The target was TusB, a small protein from Enterobacterales that belongs to a sulfur relay used in modifying transfer RNA. The site was a patch toward its C-terminal end, where strands lie between loops and helices, and the binder was a nanobody of 117 residues.

The target sequence was: MLHTLRHSPFQCDFSALLRMLGPDDDLLMLEDGVIAALSATESLRALQASGAALFALGDDLVARGLSRYIPVEIRLVDYNGFVALAVKNPQQMVW

The starting nanobody was: QVQLVESGGGLVQPGGSLRLSCAASRSFSRKTLLGWYRQAPGKERESVASHVDLYGPRYADSVKGRFTISRDNAKNTVYLQMNSLKPEDTAVYYCTTWDLSSIDESWGQGTQVTVSS

Computed backbone of the complex, before any changes:
Amino acid sequence: MLHTLRHSPFQCDFSALLRMLGPDDDLLMLEDGVIAALSATESLRALQASGAALFALGDDLVARGLSRYIPVEIRLVDYNGFVALAVKNPQQMVW
Amino acid sequence: QVQLVESGGGLVQPGGSLRLSCAASRSFSRKTLLGWYRQAPGKERESVASHVDLYGPRYADSVKGRFTISRDNAKNTVYLQMNSLKPEDTAVYYCTTWDLSSIDESWGQGTQVTVSS
């Protein structure tokens, strides 16, 4: 399943997201959701523990000046990569 | 599919240096994220360094200041300069490519790096 996180972990039901994420899921962080991927945060550690594949929209990081604060483990995509993730996953959930 | 071939691994003493090379079967684009991963025996594979033209290089905390990723576009080759090597750096090192747009990923077969007295 593709999960798209568009809101800061402080502005959504992040615990419900964490309970639903598993090793077969993809998580794309975009818009304000890219805040969840910042290095040395509790939100990042929780996401890494889920076993899900973690992605961030590179343009939303650049727009917020966050590119250098994102760990090397987070895979980057552009908008075409977002479309490719959506095609790969038959179901989606928005957060 | 991009074919990737690593070279430059070997046995080195602690404090030594190695330069890994990864030759690709075709040229890189500005949207190609070049990466190095490593896997030690009995451990999970971990990301070591990555580079993409739009966002520059990123490094794992364990290698910052010691390792440098670079590329030679004329040779379709990515490098990992590894300095001040420690026994903890002992692993098989893999070269990877990741396309930001197609989400295609390619892996080399790996090169062994052993840091021991």

Residues are numbered straight along each chain, without an antibody numbering scheme. Every structure and every effect on binding here was computed, not measured.

Let's begin with how the two sat together. From the binder's CDR3, Trp98 lay against the target's Phe55 and Arg75 and hydrogen bonded to the backbone of Leu76. Binder Leu100 and Ser101 followed the target from Val77 through Asp78 to Gly81, and binder Ile103 rested on the helix carrying Gly81, Ala84 and Leu85. In CDR2, Tyr55 covered the target's Gly58, Val62 and Leu76, while Arg58 bonded to the backbone of its Pro71 and Ile74. Framework Ser47 touched target Val72 and Glu73. Binder Lys31 and Glu105 formed salt bridges with Asp78 and Arg75, respectively.

A script chose the swaps, and each mutant was compared with the running best, initially this starting design.

The first mutant, S50V with S101Y in the binder's binding region, was predicted to disfavor binding. In CDR2, Val50 leaned on target Val72, which the serine had only grazed. But Ser101 had hydrogen bonded to target Asp78 and, backbone to backbone, to Gly81, and tyrosine merely brushed that area. Binder Trp98 also lost its bond to Leu76. The missing polar contacts probably outweighed the added nonpolar one.

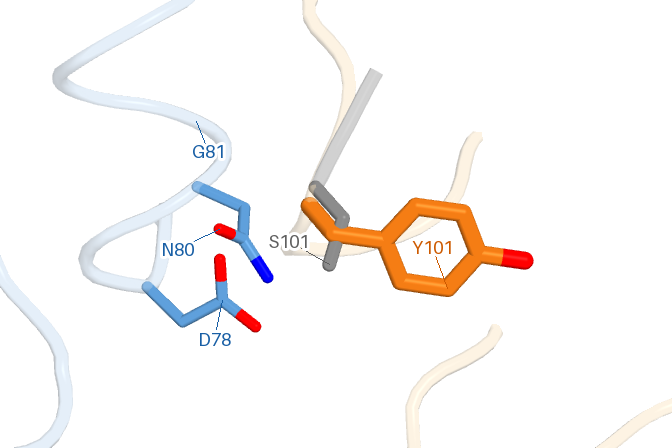
S101Y is shown near target Asp78, Asn80 and Gly81, with the old side chain gray, the new one orange and the target's residues blue. The close-ups each come from a single predicted structure, whose polar contacts are dashed; the text counts only contacts that most of the models share.

The predicted outcome of W98S with L100F was a large loss of binding. Serine at 98 no longer reached the target, giving up everything the tryptophan had done at Phe55, Arg75 and Leu76. Phe100 spread over target Leu76, Val77 and Asp78, but binder Ser101 lost its backbone bond to Gly81. Removing the ring at 98 was a likely cost, though the bulkier 100 may have contributed.

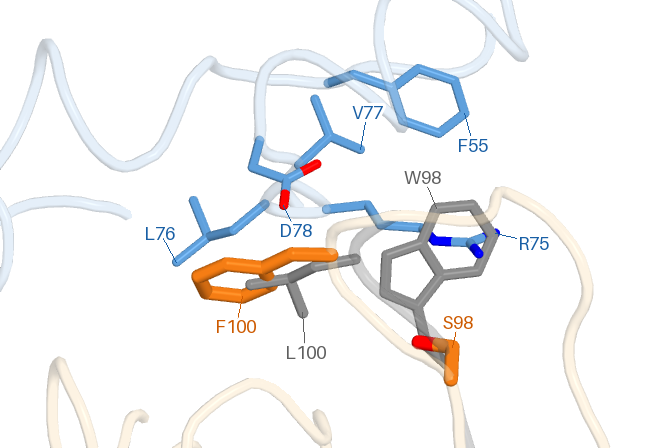
W98S and L100F are shown with target Phe55, Arg75, Leu76, Val77 and Asp78.

Here's what Y55W with L100Q did to this binder: it lowered predicted affinity. Trp55 covered the same target residues as the tyrosine. Gln100 kept the backbone bond to target Asp78 and touched Leu76 as well as Val77. The contacts didn't explain the drop, although a polar amide may be a poor match for those nonpolar neighbors.

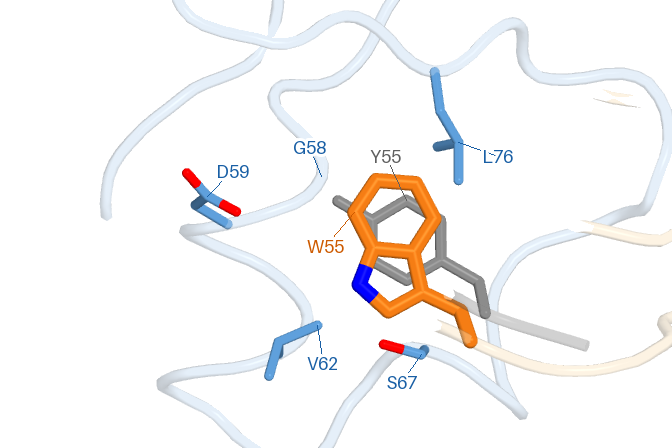
Y55W is shown among target Gly58, Asp59, Val62, Ser67 and Leu76.

Predicted affinity following L100H with S101G turned out far lower. This mutant could not be placed on the target with confidence, so there were no new contacts to read. The swaps removed the leucine that had met target Val77 and the hydroxyl that had met Asp78, and glycine may also have loosened CDR3.

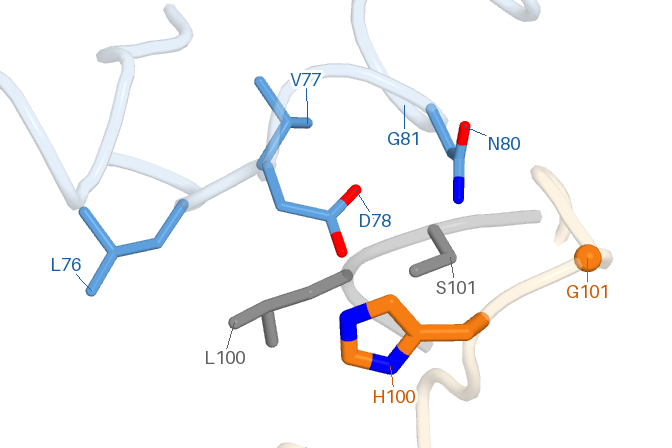
L100H and S101G are overlaid on the earlier design's pose, beside target Leu76, Val77, Asp78, Asn80 and Gly81.

Next, S50G with S102G in the binding region strongly disfavored binding in the model. The serines had only skimmed target Val72 and Ala84, and the glycines did much the same. Nearby, however, binder Ser101 lost its backbone bond to Gly81, and Ile103 shifted from Gly81 toward Lys88. Glycine frees a backbone, so these positions may have mattered more for holding a shape than for touching the target.

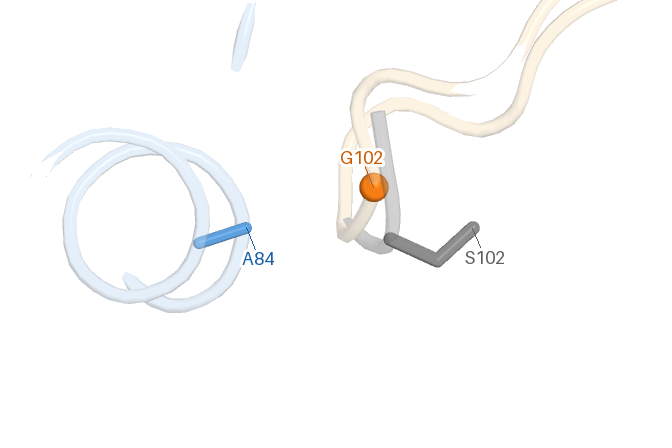
S102G is shown beside target Ala84.

The outcome of Y55D with S102Q was a predicted loss of binding. Asp55 found a hydrogen bond to target Ser67, but abandoned the tyrosine's contacts with Gly58, Val62 and Leu76. Gln102 lost even the serine's light touch on Ala84. A small charged group was plausibly a poor substitute for a ring over that nonpolar patch.

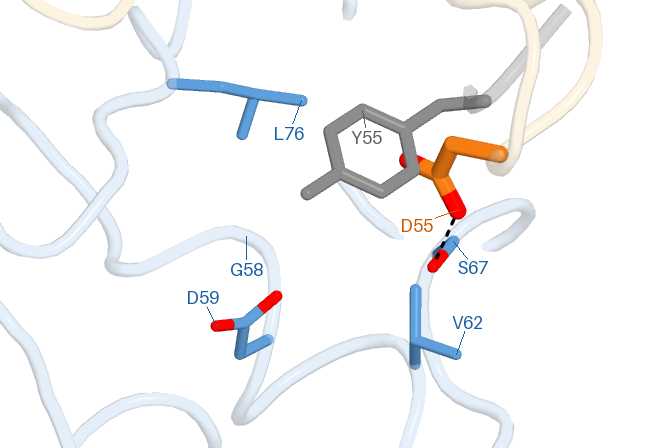
Y55D is shown with target Gly58, Asp59, Val62, Ser67 and Leu76.

And here's what W98Y with L100G did: it sharply lowered predicted affinity. Tyr98 still lay against target Arg75, but without the tryptophan's contact with Phe55 or its bond to Leu76. Gly100 kept the backbone bond to Asp78, which needs no side chain, and left Val77 uncovered. Both swaps thinned the nonpolar contact, and their shares could not be separated.

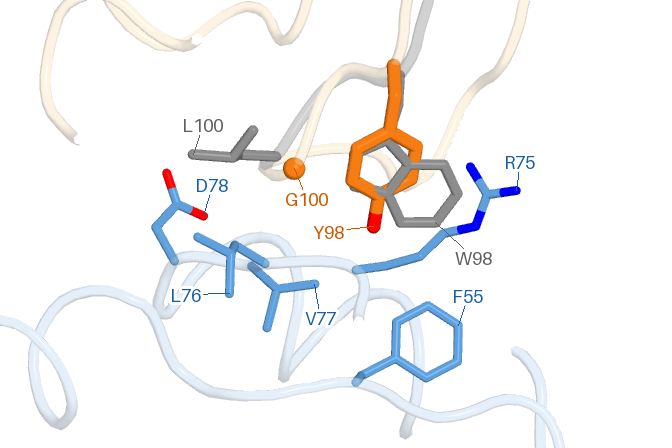
W98Y and L100G are shown with target Phe55, Arg75, Leu76, Val77 and Asp78.

Modelled affinity following S101Q with E105S turned out lower. Gln101 preserved the backbone bond to target Gly81 and reached Asn80, but did not reproduce the serine's hydrogen bond to Asp78. Ser105, short and uncharged, gave up the salt bridge to Arg75. Either loss could have been responsible.

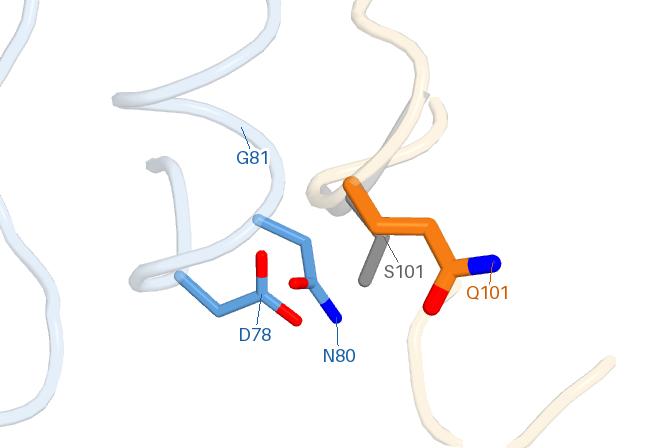
S101Q is shown near target Asp78, Asn80 and Gly81.

Within the binding region, S50I with S101Q was predicted to weigh heavily against binding. Ile50 settled against target Val72, and binder Arg58 gained a bond to the backbone of Ile70. Gln101 touched Asp78 and Asn80, again without the hydrogen bond to Asp78. Notice that added contacts did not rescue this mutant. The missing bond may have mattered, as may crowding at 50, but the size of the drop was not obvious from the contacts.

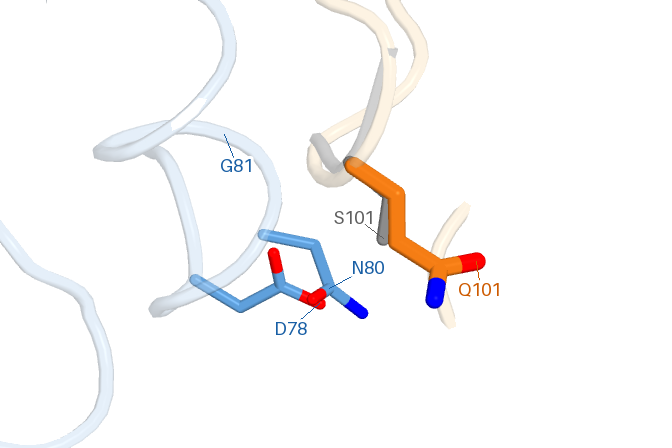
S101Q is shown in this mutant with target Asp78, Asn80 and Gly81.

The computed outcome of Y55D with S101I was a large loss of binding. No reliable arrangement of the complex emerged. The ring over target Val62 and Leu76 and the hydroxyl at Asp78 were both gone, and weakening separate parts of the interface at once may have been too much.

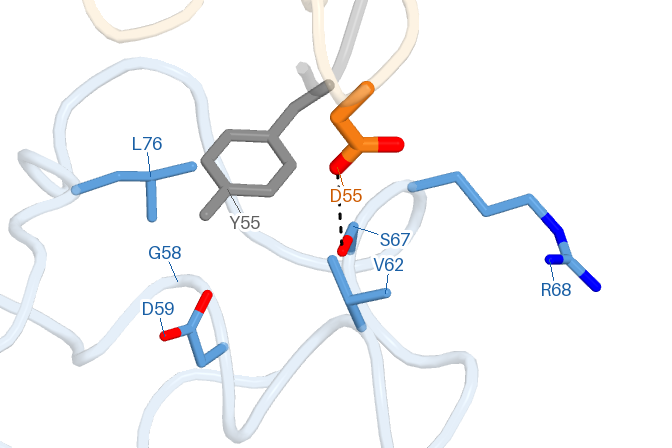
Y55D is shown with target Gly58, Asp59, Val62, Ser67, Arg68 and Leu76.

Here's what L33Q with W98F did: it raised predicted affinity. Phe98 kept contact with target Phe55 and Arg75 and added Val77, but had no ring NH to bond to the backbone of Leu76. In CDR1, where Leu33 had made no lasting contact, Gln33 now bonded to that same backbone. The swaps seemed to divide the tryptophan's work, with the ring covering nonpolar surface and the amide supplying the hydrogen bond. Neither was tested alone, and both were carried forward in the new running best.

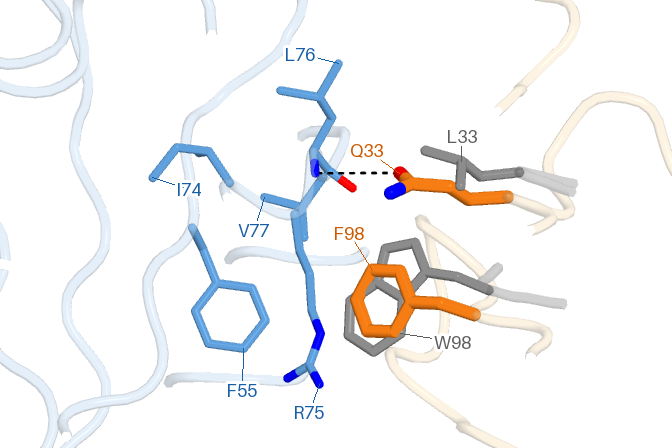
L33Q and W98F are shown with target Phe55, Ile74, Arg75, Leu76 and Val77.

On that background, predicted affinity following K31R with S101K turned out far lower. Arg31 maintained the lysine's salt bridge to target Asp78. Lys101 kept the backbone bond to Gly81, but lay against Asn80 and formed no bond to Asp78, despite its opposite charge. That suggested the short reach of a serine hydroxyl suited this spot better than a long, charged chain.

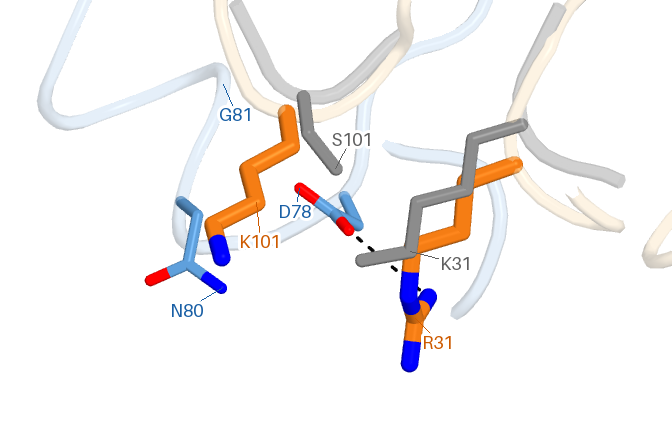
K31R and S101K are shown with target Asp78, Asn80 and Gly81.

Then L100I with S102T in the binding region favored binding in the model. In the running best, Leu100 had touched target Val77 and Asp78. Ile100 kept those contacts and the backbone bond to Asp78, and extended to Leu76. Thr102 only grazed Ala84, as the serine had. Phenylalanine and glutamine had also reached Leu76 in mutants that fared worse, so that contact alone was not the explanation. Isoleucine and threonine both branch close to the backbone, which may have steadied CDR3. Both swaps joined the running best.

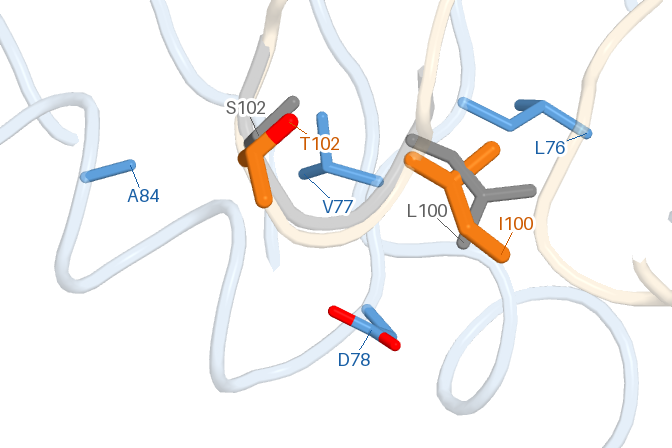
L100I and S102T are shown with target Leu76, Val77, Asp78 and Ala84.

The predicted outcome of L34V with G56P was no real change in binding. Position 34 in CDR1 stayed clear of the target with either side chain, and Pro56 in CDR2 added only a glancing touch on target Ser67. The swaps appeared to be tolerated, but were not kept.

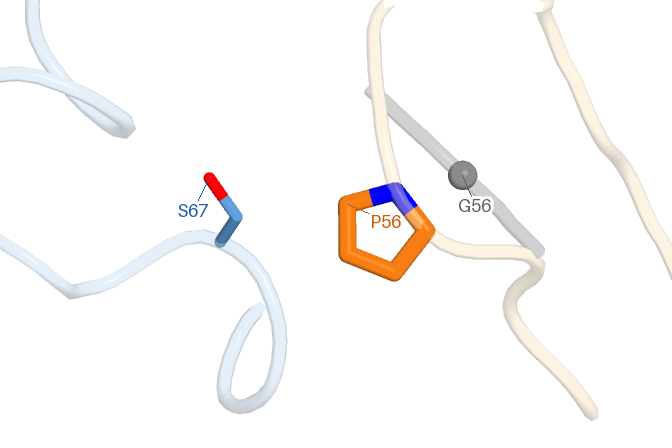
G56P is shown beside target Ser67.

As for F28L with D99N, it left predicted affinity essentially unchanged. Neither position, in CDR1 and CDR3 respectively, held a contact with the target before or after. Even losing a charge between binder Phe98 and Ile100 seemed to matter little, and the running best stood.

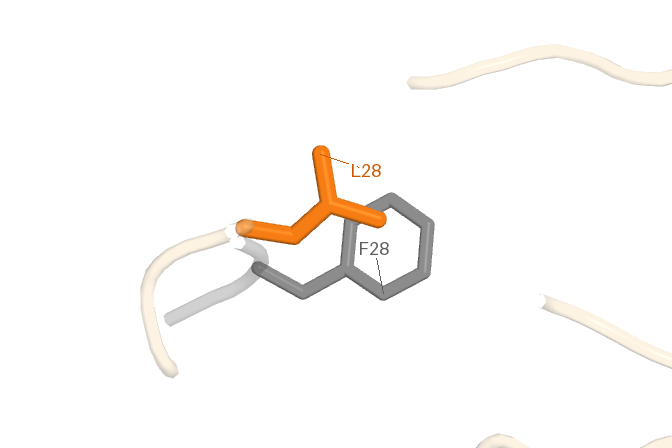
F28L is shown with no target residue close enough to draw.

Computed affinity following R30S with L54G turned out about the same. Arg30 in CDR1 and Leu54 in CDR2 had not engaged the target, and nor did their smaller replacements, which probably explained the indifference. These swaps were also left behind.

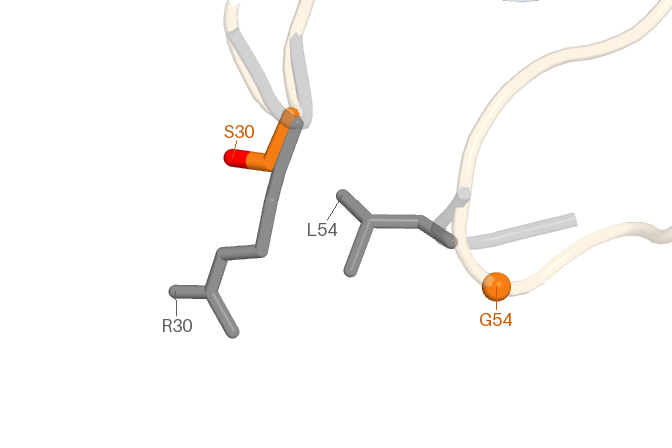
R30S and L54G are shown with no target residue near enough to draw.

So the best design overall carried L33Q, W98F, L100I and S102T. It was predicted to bind better than the start, with a confidently modelled interface in which binder Tyr55 also hydrogen bonded to target Asp59, and Ile103 also reached Lys88.

Its sequence was: QVQLVESGGGLVQPGGSLRLSCAASRSFSRKTQLGWYRQAPGKERESVASHVDLYGPRYADSVKGRFTISRDNAKNTVYLQMNSLKPEDTAVYYCTTFDISTIDESWGQGTQVTVSS

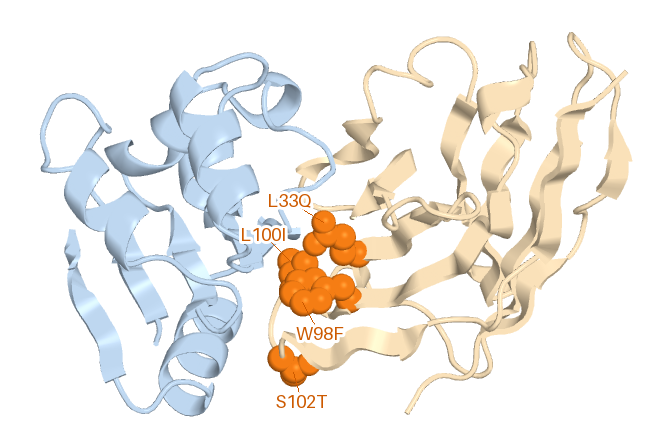
The whole final complex is shown with the target pale blue, the binder pale orange and the side chains that differ from the start as orange spheres.

What, then, did this target want from a binder? The predictions favored a close fit along its stretch from Arg75 to Asp78, with nonpolar side chains covered and backbone groups paired. On the binder, that meant phenylalanine at 98 together with glutamine at 33, and isoleucine at 100 together with threonine at 102. They favored keeping serine at 101 for its bond to Asp78, and tyrosine at 55 over Val62 and Leu76. The best design also retained the salt bridges from Lys31 and Glu105, and the untested Ser47, Arg58 and Ile103.

The predictions disfavored every mutant that replaced Ser101, Tyr55 or Ser50, and those with glycine at 100 or 102, serine or tyrosine at 98, or a polar or aromatic residue at 100. Because swaps always came in pairs, these were patterns rather than verdicts on single residues. Changes at binder positions 28, 30, 34, 54, 56 and 99 made little predicted difference. Overall, the models favored modest changes of shape that preserved the hydrogen bonds to the target, even when a different binder residue had to supply one.